The target is an Rv3235 family protein from Dermatophilus congolensis, or possibly one domain of it: TTATRPTEPEILPPAENYVGRLAVTLFEVLRGRRPLSTLARFVSPKIHGSLDRRRHRAGSTMKIKPVRLRTVVGSTPKNGTYDAAVILEEEGIIHTMALRITQNRGRWIVTELYLD

The binder is a nanobody, numbered sequentially rather than by an antibody scheme, and it starts as: QLQLVESGGGLVQPGGSLRLSCEASGSTLSGYLMAWYRQAPGKQRELVAWIFPDGSTVYADSVKGRFTISRDNAKNTVYLQMNSLRPEDTAIYYCAAFGGGDDIGNSHWGKGTPVTVSS

The predicted pose of the binder on its target:
């Protein structure tokens, strides 16, 4: 018998451990500090379009302005879906982001996004 | 423009219950994520509960099992049922609405309703 190495994880990381890093990336994209292309595989087409329309554009890249993950609170409303409230801090200012991530073809995909 | 007005706050003894209401006007709530936050004197505003447009909920650990958020889109209103209240729940409670899709980054906040839990 031969063991087949899995192609990209057969087991998704726990949503609660993943969603925080995803939220930081989303926030940086919205602020114009990270290219939208870095999210192409992690967001639905609808969310990709929304990010493209709402994000800050060229010249908005801020150097050395870290965004810190403070808290993730979430729940699983149904199998394959995780709803999260993510608390972020940027220079002492608290921002909140709500995400819904849905399992699709072996990965977590952002399908809803809200920001204060 | 969406406007939010909270009501239902007051003084209550530990172990008691209150129901907060947040009535919206100027626009429908149906597409918004609705939330309750609270802020105690000298502390930062903190999340209490969120409710997604489809009714799914998220709660802060400190209130799970005691508080229930709900929405009635026909009445354009969001509620927070608070049971088994503790002195630590004393705060000004704020209703908030967050837009999704093309309204990402649009947020609306009420002026708050005070809740005091004291003997």
């Amino acid at each position: 018998t031969t063991a087949t190495r899995p192609t990209e994880p057969e087991i998704l990381p726990p949503a609660e451990n993943y969603v925080g890093r995803l939220a930081v990336t989303l926030f940086e994209v919205l602020r114009g500090r990270r290219p939208l292309s870095t999210l192409a595989r992690f967001v639905s087409p609808k969310i990709h379009g929304s990010l493209d329309r709402r994000r800050h554009r060229a010249g908005s890249t801020m150097k050395i302005k870290p965004v810190r993950l403070r808290t993730v609170v979430g729940s699983t409303p149904k199998n394959g879906t995780y709803d999260a409230a993510v608390i972020l801090e940027e220079e002492g200012i608290i921002h909140t982001m709500a995400l819904r991530i849905t399992q699709n073809r072996g990965r977590w995909i952002v399908t809803e996004l809200y920001l204060d | 423009q969406l406007q939010l007005v909270e009501s239902g706050g007051g003084l209550v003894q530990p172990g008691g219950s209150l129901r907060l209401s947040c009535e919206a006007s100027g626009s429908t709530l149906s597409g918004y994520l609705m939330a309750w936050y609270r802020q105690a004197p000298g502390k930062q505003r903190e999340l209490v509960a969120w409710i997604f447009p489809d009714g799914s909920t998220v709660y802060a650990d400190s209130v799970k099992g005691r508080f229930t958020i709900s929405r009635d889109n026909a009445k354009n209103t969001v509620y927070l049922q608070m049971n088994s209240l503790r002195p630590e729940d004393t705060a000004i409670y704020y209703c908030a609405a967050f837009g999704g899709g093309d309204d990402i980054g649009n947020s609306h906040w009420g002026k708050g309703t005070p809740v005091t839990v004291s003997s």

The site spans target strands carrying V73, G74, S75, D83, A85, T96, A98, R100 and L113 through L115, with D116 just beyond. Helices contribute L30, S50, R53 and R54. Every structure and outcome here is computed, and none is measured.

What does F98W do in CDR3, where phenylalanine rests against target D116? It is predicted to be damaging, so the start remains the running best. Tryptophan reaches target T96, A98 and Y114 as well, but touching more need not mean fitting better, and the larger ring may crowd this spot.

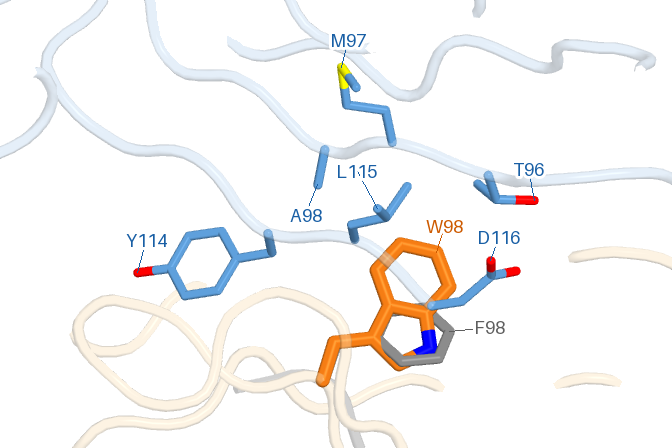
F98W near target T96, Y114 and D116, with the old side chain gray, the new one orange and target residues blue. These views use one predicted model apiece and draw its polar contacts as dashes; the text goes by what most predictions agree on, which may be fewer bonds.

How about F52M+F98I, with F52 of CDR2 lying against target D83, L99 and Y114, and F98 against D116? The pair is predicted to be advantageous and becomes the running best. M52 meets target D83 and R100, while I98 meets Y114, L115 and D116. Binder S56 gains a hydrogen bond to target D83, and binder G99 a backbone bond to L115. Shedding the rings may let the loops settle closer.

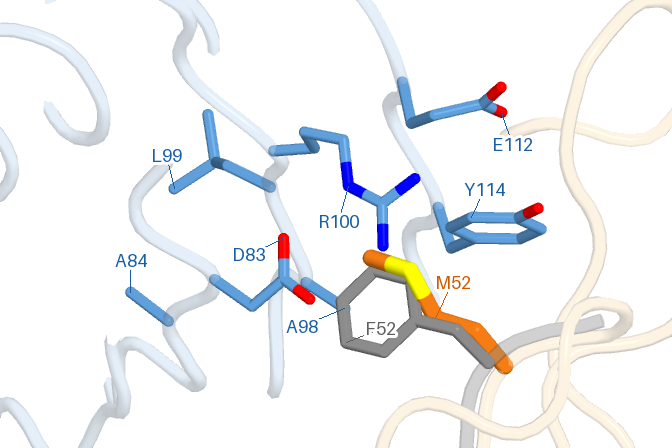
F52M among target D83, L99, R100 and Y114.

Binder D102 forms a salt bridge with target R53 and a backbone hydrogen bond to R54, while binder G105 bonds backbone to backbone with L115. What follows from D102T+G105P? The variant is predicted to be severely damaging. T102 merely touches R53, P105 has no stable contact, and the bonds from binder S56 and G99 disappear. Proline lacks an amide hydrogen to donate, a plausible cause, though threonine may share the blame.

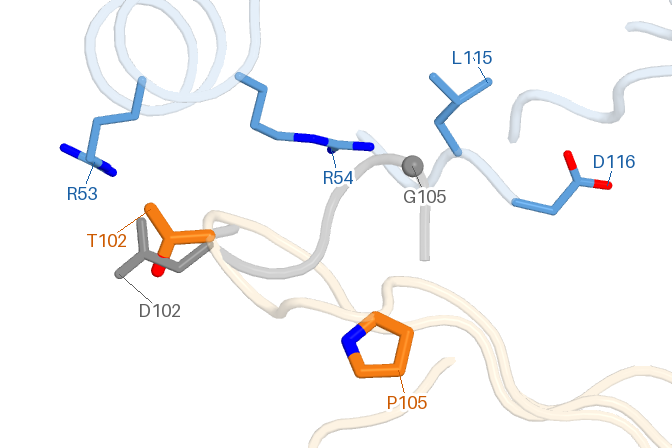
D102T+G105P beside target R53, R54 and L115.

What happens with M52F+I98Y, given that M52 touches target D83 and R100, and I98 touches Y114 through D116? This is predicted to be damaging. F52 recovers its original partners and Y98 keeps those of isoleucine, but binder G99 loses its bond to target L115. A ring at 98 may hold the neighbouring backbone away.

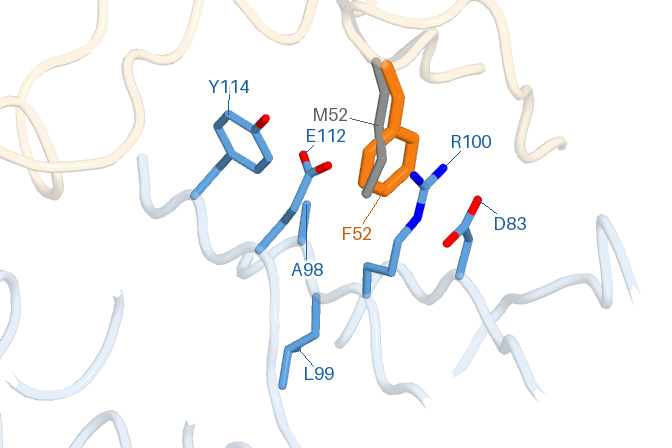
M52F near target D83, L99 and Y114.

And D102N alone, which removes the charge paired with target R53? It is predicted to be tolerated, leaving the running best unchanged. Asparagine hydrogen-bonds to R53 and preserves the backbone bond to R54, so a neutral polar partner seems sufficient.

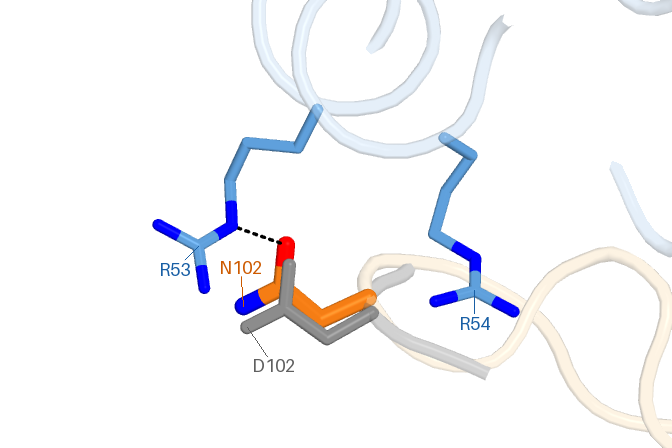
D102N facing target R53 and R54.

Binder N106 only grazes target R54, L115 and D116, so what comes of N106I? The replacement is predicted to be tolerated and is not kept. Isoleucine likewise just brushes R54 and L115, suggesting that this side chain contributes little.

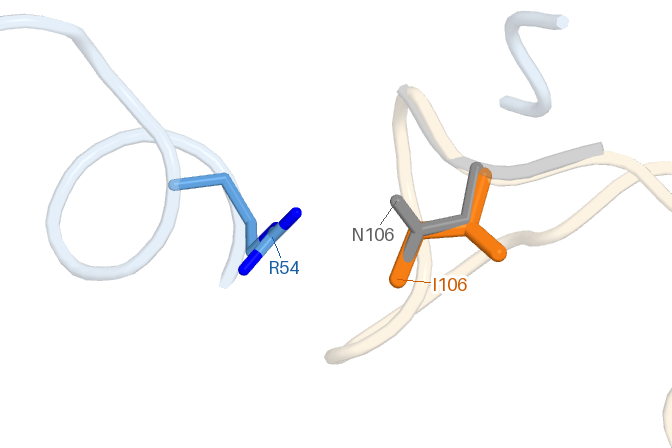
N106I near target R54.

How does S56Y+G105E fare, when S56 hydrogen-bonds to target D83 and G105 to the backbone of L115? It is predicted to be strongly damaging. Y56 bonds to the backbone of target V73, and E105 keeps the L115 bond while adding a salt bridge to target R31. Yet binder T57 loses its bond to S75, and binder V58 leaves G74 and D83. The added bulk probably displaces CDR2.

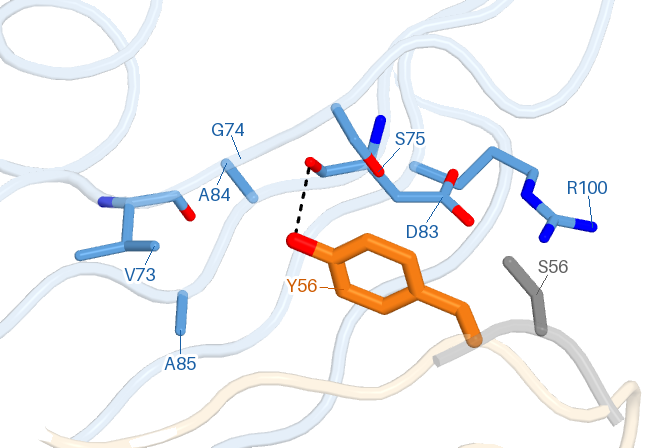
S56Y beside target V73, S75 and D83.

In CDR1, L33 leans on target Y114. What does L33S change? Very little: it is predicted to be tolerated, and leucine stays. Serine still touches Y114, and binder M52 picks up target L99, so leucine's bulk appears dispensable.

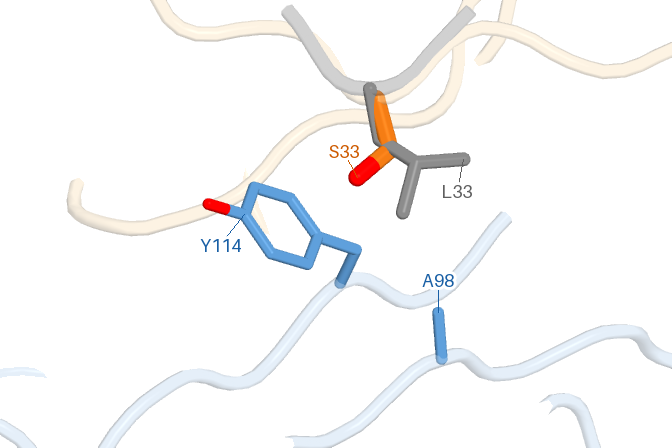
L33S near target A98 and Y114.

What should we expect of M52N+G101L, where M52 contacts target D83 and R100, and G101 skims S50, R54 and L113? The combination is predicted to be severely damaging. The complex cannot be modelled reliably, so there are no contacts to interpret. Lost packing at 52 and crowding at 101 are both possible.

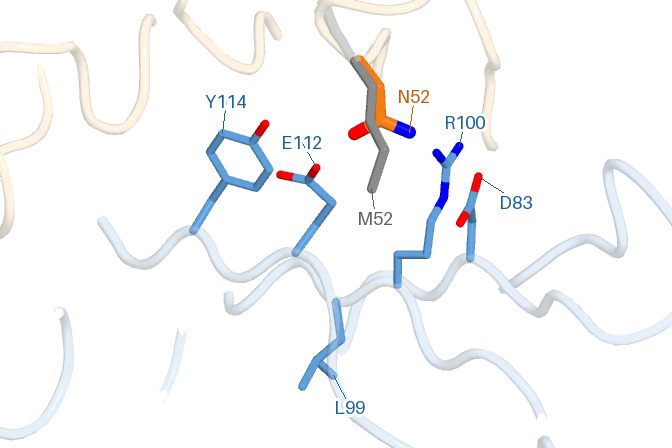
M52N, superimposed on the earlier design's pose, near target D83, R100 and Y114.

Binder I104 nestles among target L30, R54, L113 and L115, its backbone bonded to R54. How does this pocket take I104Y? The replacement is predicted to be damaging. Tyrosine retains those neighbours and hydrogen-bonds to target S50, but the backbone bond to R54 goes. This leucine-rich pocket seems to prefer a compact, nonpolar occupant.

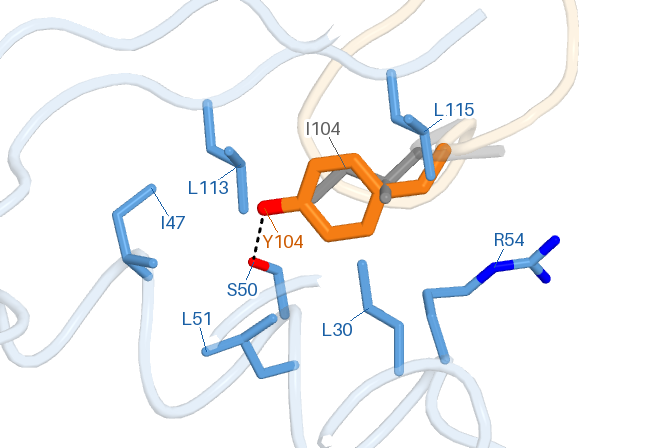
I104Y among target L30, S50, R54, L113 and L115.

What about L33I+V58L, with L33 on target Y114 and V58 on V73, G74 and D83? The pair is predicted to be tolerated but is not carried forward. I33 keeps Y114 and L58 adds target A84, while binder S56 and T57 lose their hydrogen bonds. Extra packing may roughly offset the lost bonds.

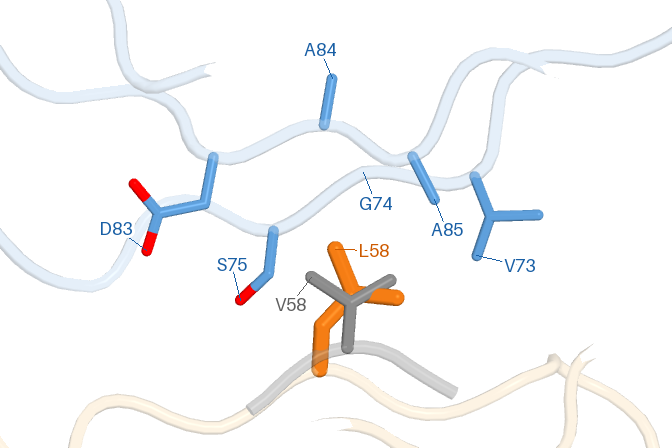
V58L over target V73, G74, D83 and A84.

Recall that binder G105 bonds to the backbone of target L115, while N106 hardly engages. Where does G105M+N106R lead? It is predicted to be damaging. M105 touches target R54 and L115 without that bond, and R106 finds no lasting partner. Far away, binder Y37 switches its hydrogen bond from target T96 to D116, hinting that the whole nanobody shifts.

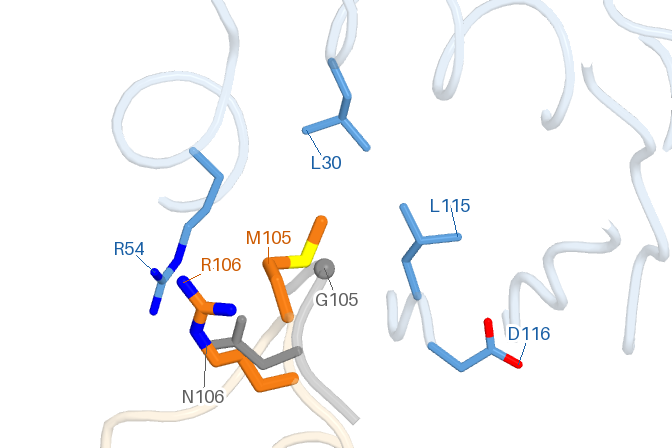
G105M+N106R near target R54, L115 and D116.

What does L33F+T57A bring, given L33's contact with target Y114 and T57's backbone bond to S75? Predicted to be advantageous, this variant becomes the running best. F33 spans target A98 and Y114, whereas A57 only brushes S75, and binder M52 moves from R100 toward E112 and Y114. The ring plausibly fills space above the small A98, although neither replacement is tested alone.

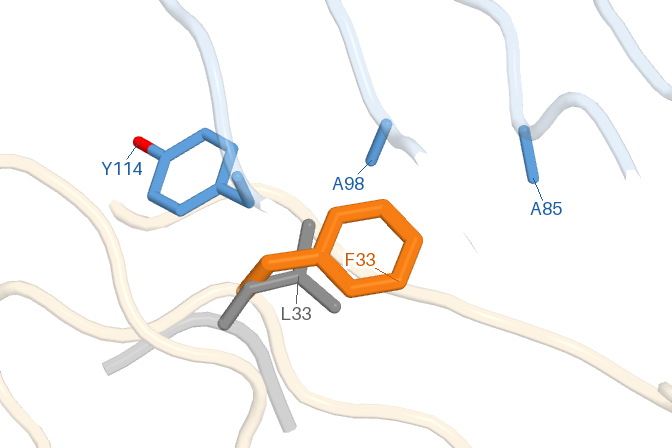
L33F beside target A85, A98 and Y114.

Binder I98 now touches target T96 and Y114 through D116. What does I98F do by itself? It is predicted to be damaging. Phenylalanine misses Y114, and binder G99 and N106 both lose backbone bonds to target L115. This isolates a preference for isoleucine, probably because a ring disturbs the backbone pairing.

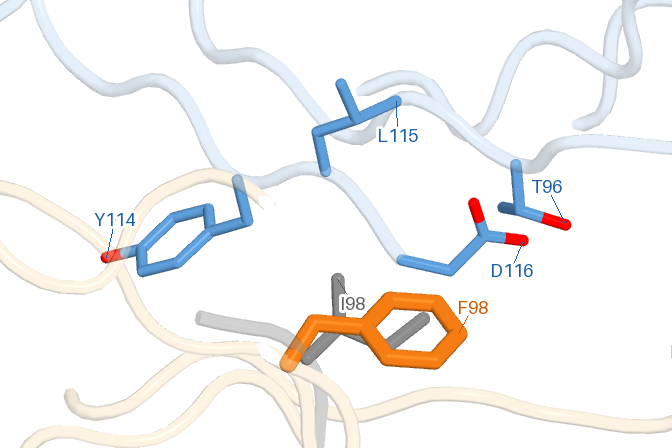
I98F against target T96, Y114, L115 and D116.

Binder D54 and D102 form salt bridges with target R100 and R53, respectively. What is the effect of D54I+D102G? It is predicted to be severely damaging, and no dependable arrangement of the complex emerges. Depriving both arginines of polar partners may be responsible, as may a floppier CDR3.

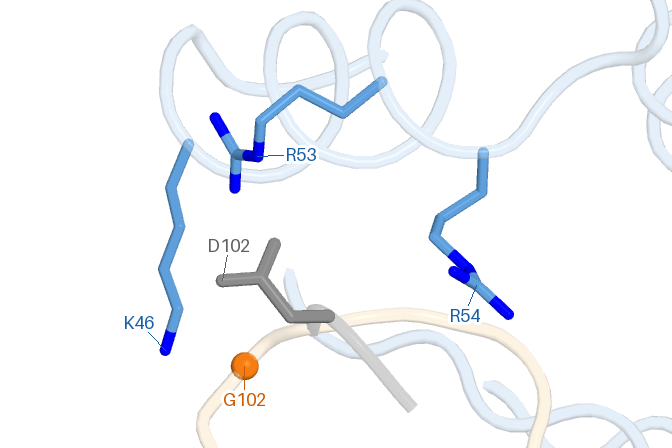
D102G, overlaid on the earlier design's pose, near target K46, R53 and R54.

How about G105S+S107L, with G105 bonded to target L115 and S107 resting on D116? This variant is predicted to be heavily damaging. Its placement is too uncertain for contacts to explain why. There may be no room for a side chain at 105, or leucine may suit the charged D116 poorly.

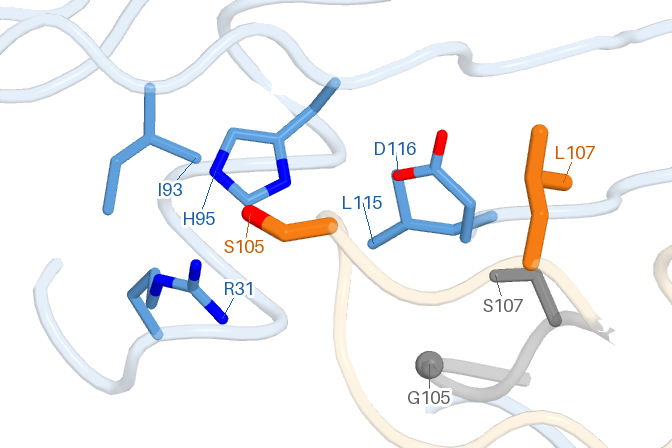
G105S+S107L, placed on the earlier design's pose, near target R31, L115 and D116.

What does L29I do at a CDR1 position with no consistent target contact? It is predicted to be tolerated, and the running best stands. Isoleucine also stays clear of the target, which presumably explains the indifference.

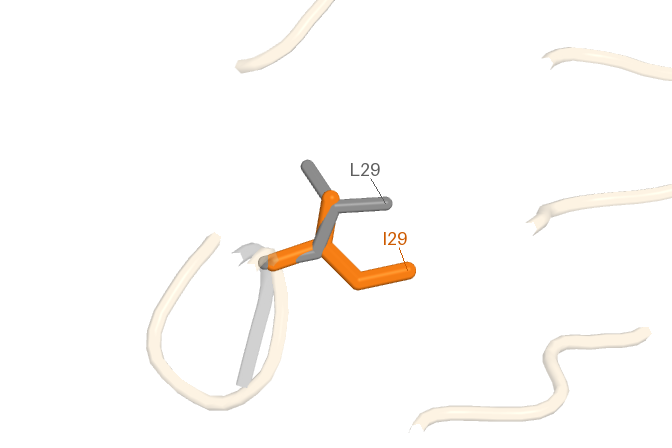
L29I, with no target residue close enough to draw.

And D54S, at the aspartate that pairs with target R100? This too is predicted to be tolerated, without being adopted. Serine scarcely reaches target R100 and E112, while binder M52 gains contact with L99 and R100. The salt bridge appears optional, perhaps because methionine compensates.

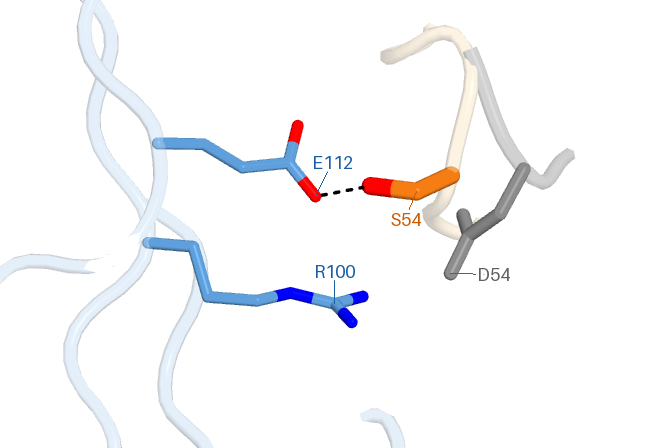
D54S near target R100 and E112.

Binder V58 lies across target V73, G74 and S75. What happens with V58G? It is predicted to be advantageous and joins the running best. Glycine itself makes only faint contact, but binder W50 now reaches target G74 and S75, and binder F33 reaches A85. Removing the valine side chain likely lets these rings settle onto the strands.

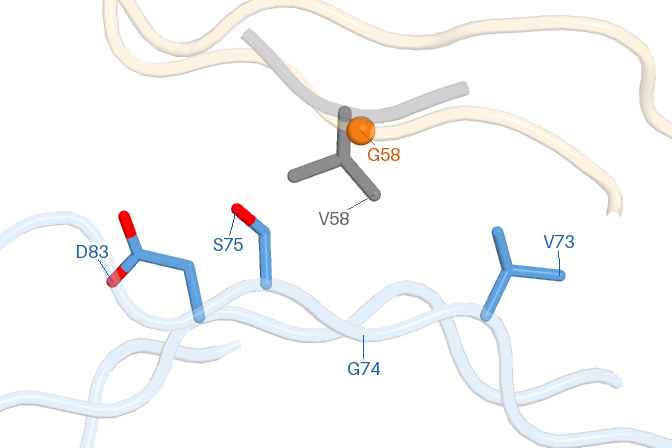
V58G beside target V73, G74, S75 and D83.

The best design overall carries L33F+F52M+T57A+V58G+F98I and is predicted to be far better than the start, with a confidently modelled interface: QLQLVESGGGLVQPGGSLRLSCEASGSTLSGYFMAWYRQAPGKQRELVAWIMPDGSAGYADSVKGRFTISRDNAKNTVYLQMNSLRPEDTAIYYCAAIGGGDDIGNSHWGKGTPVTVSS

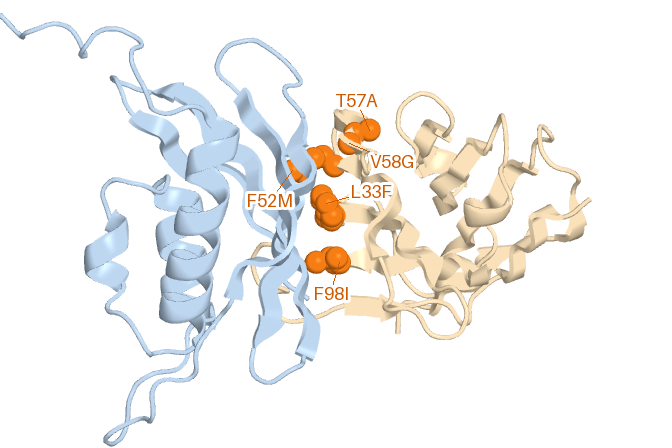
The whole final complex, with the target pale blue, the binder pale orange and side chains that differ from the start as orange spheres.

So what does this target want from a binder? Over its strands, the predictions favor aromatic binder residues F33 and W50, with glycine at 58 apparently giving them room. M52 and A57 accompany gains, though their own contributions are not isolated. In CDR3 the predictions favor isoleucine at 98 and 104, and backbone hydrogen bonds from G99, G105 and N106 to target L115. Polar side chains suit binder positions 54, 56 and 102, facing target R100, D83 and R53, and either salt bridge can be given up singly.

They disfavor aromatic rings at 98, tyrosine at 104, and stripping the polar groups from 54 and 102 together. Every variant replacing G105 also fares worse, though always alongside another replacement. Above all, they disfavor bulk that adds contacts at the cost of CDR3's backbone hydrogen bonds.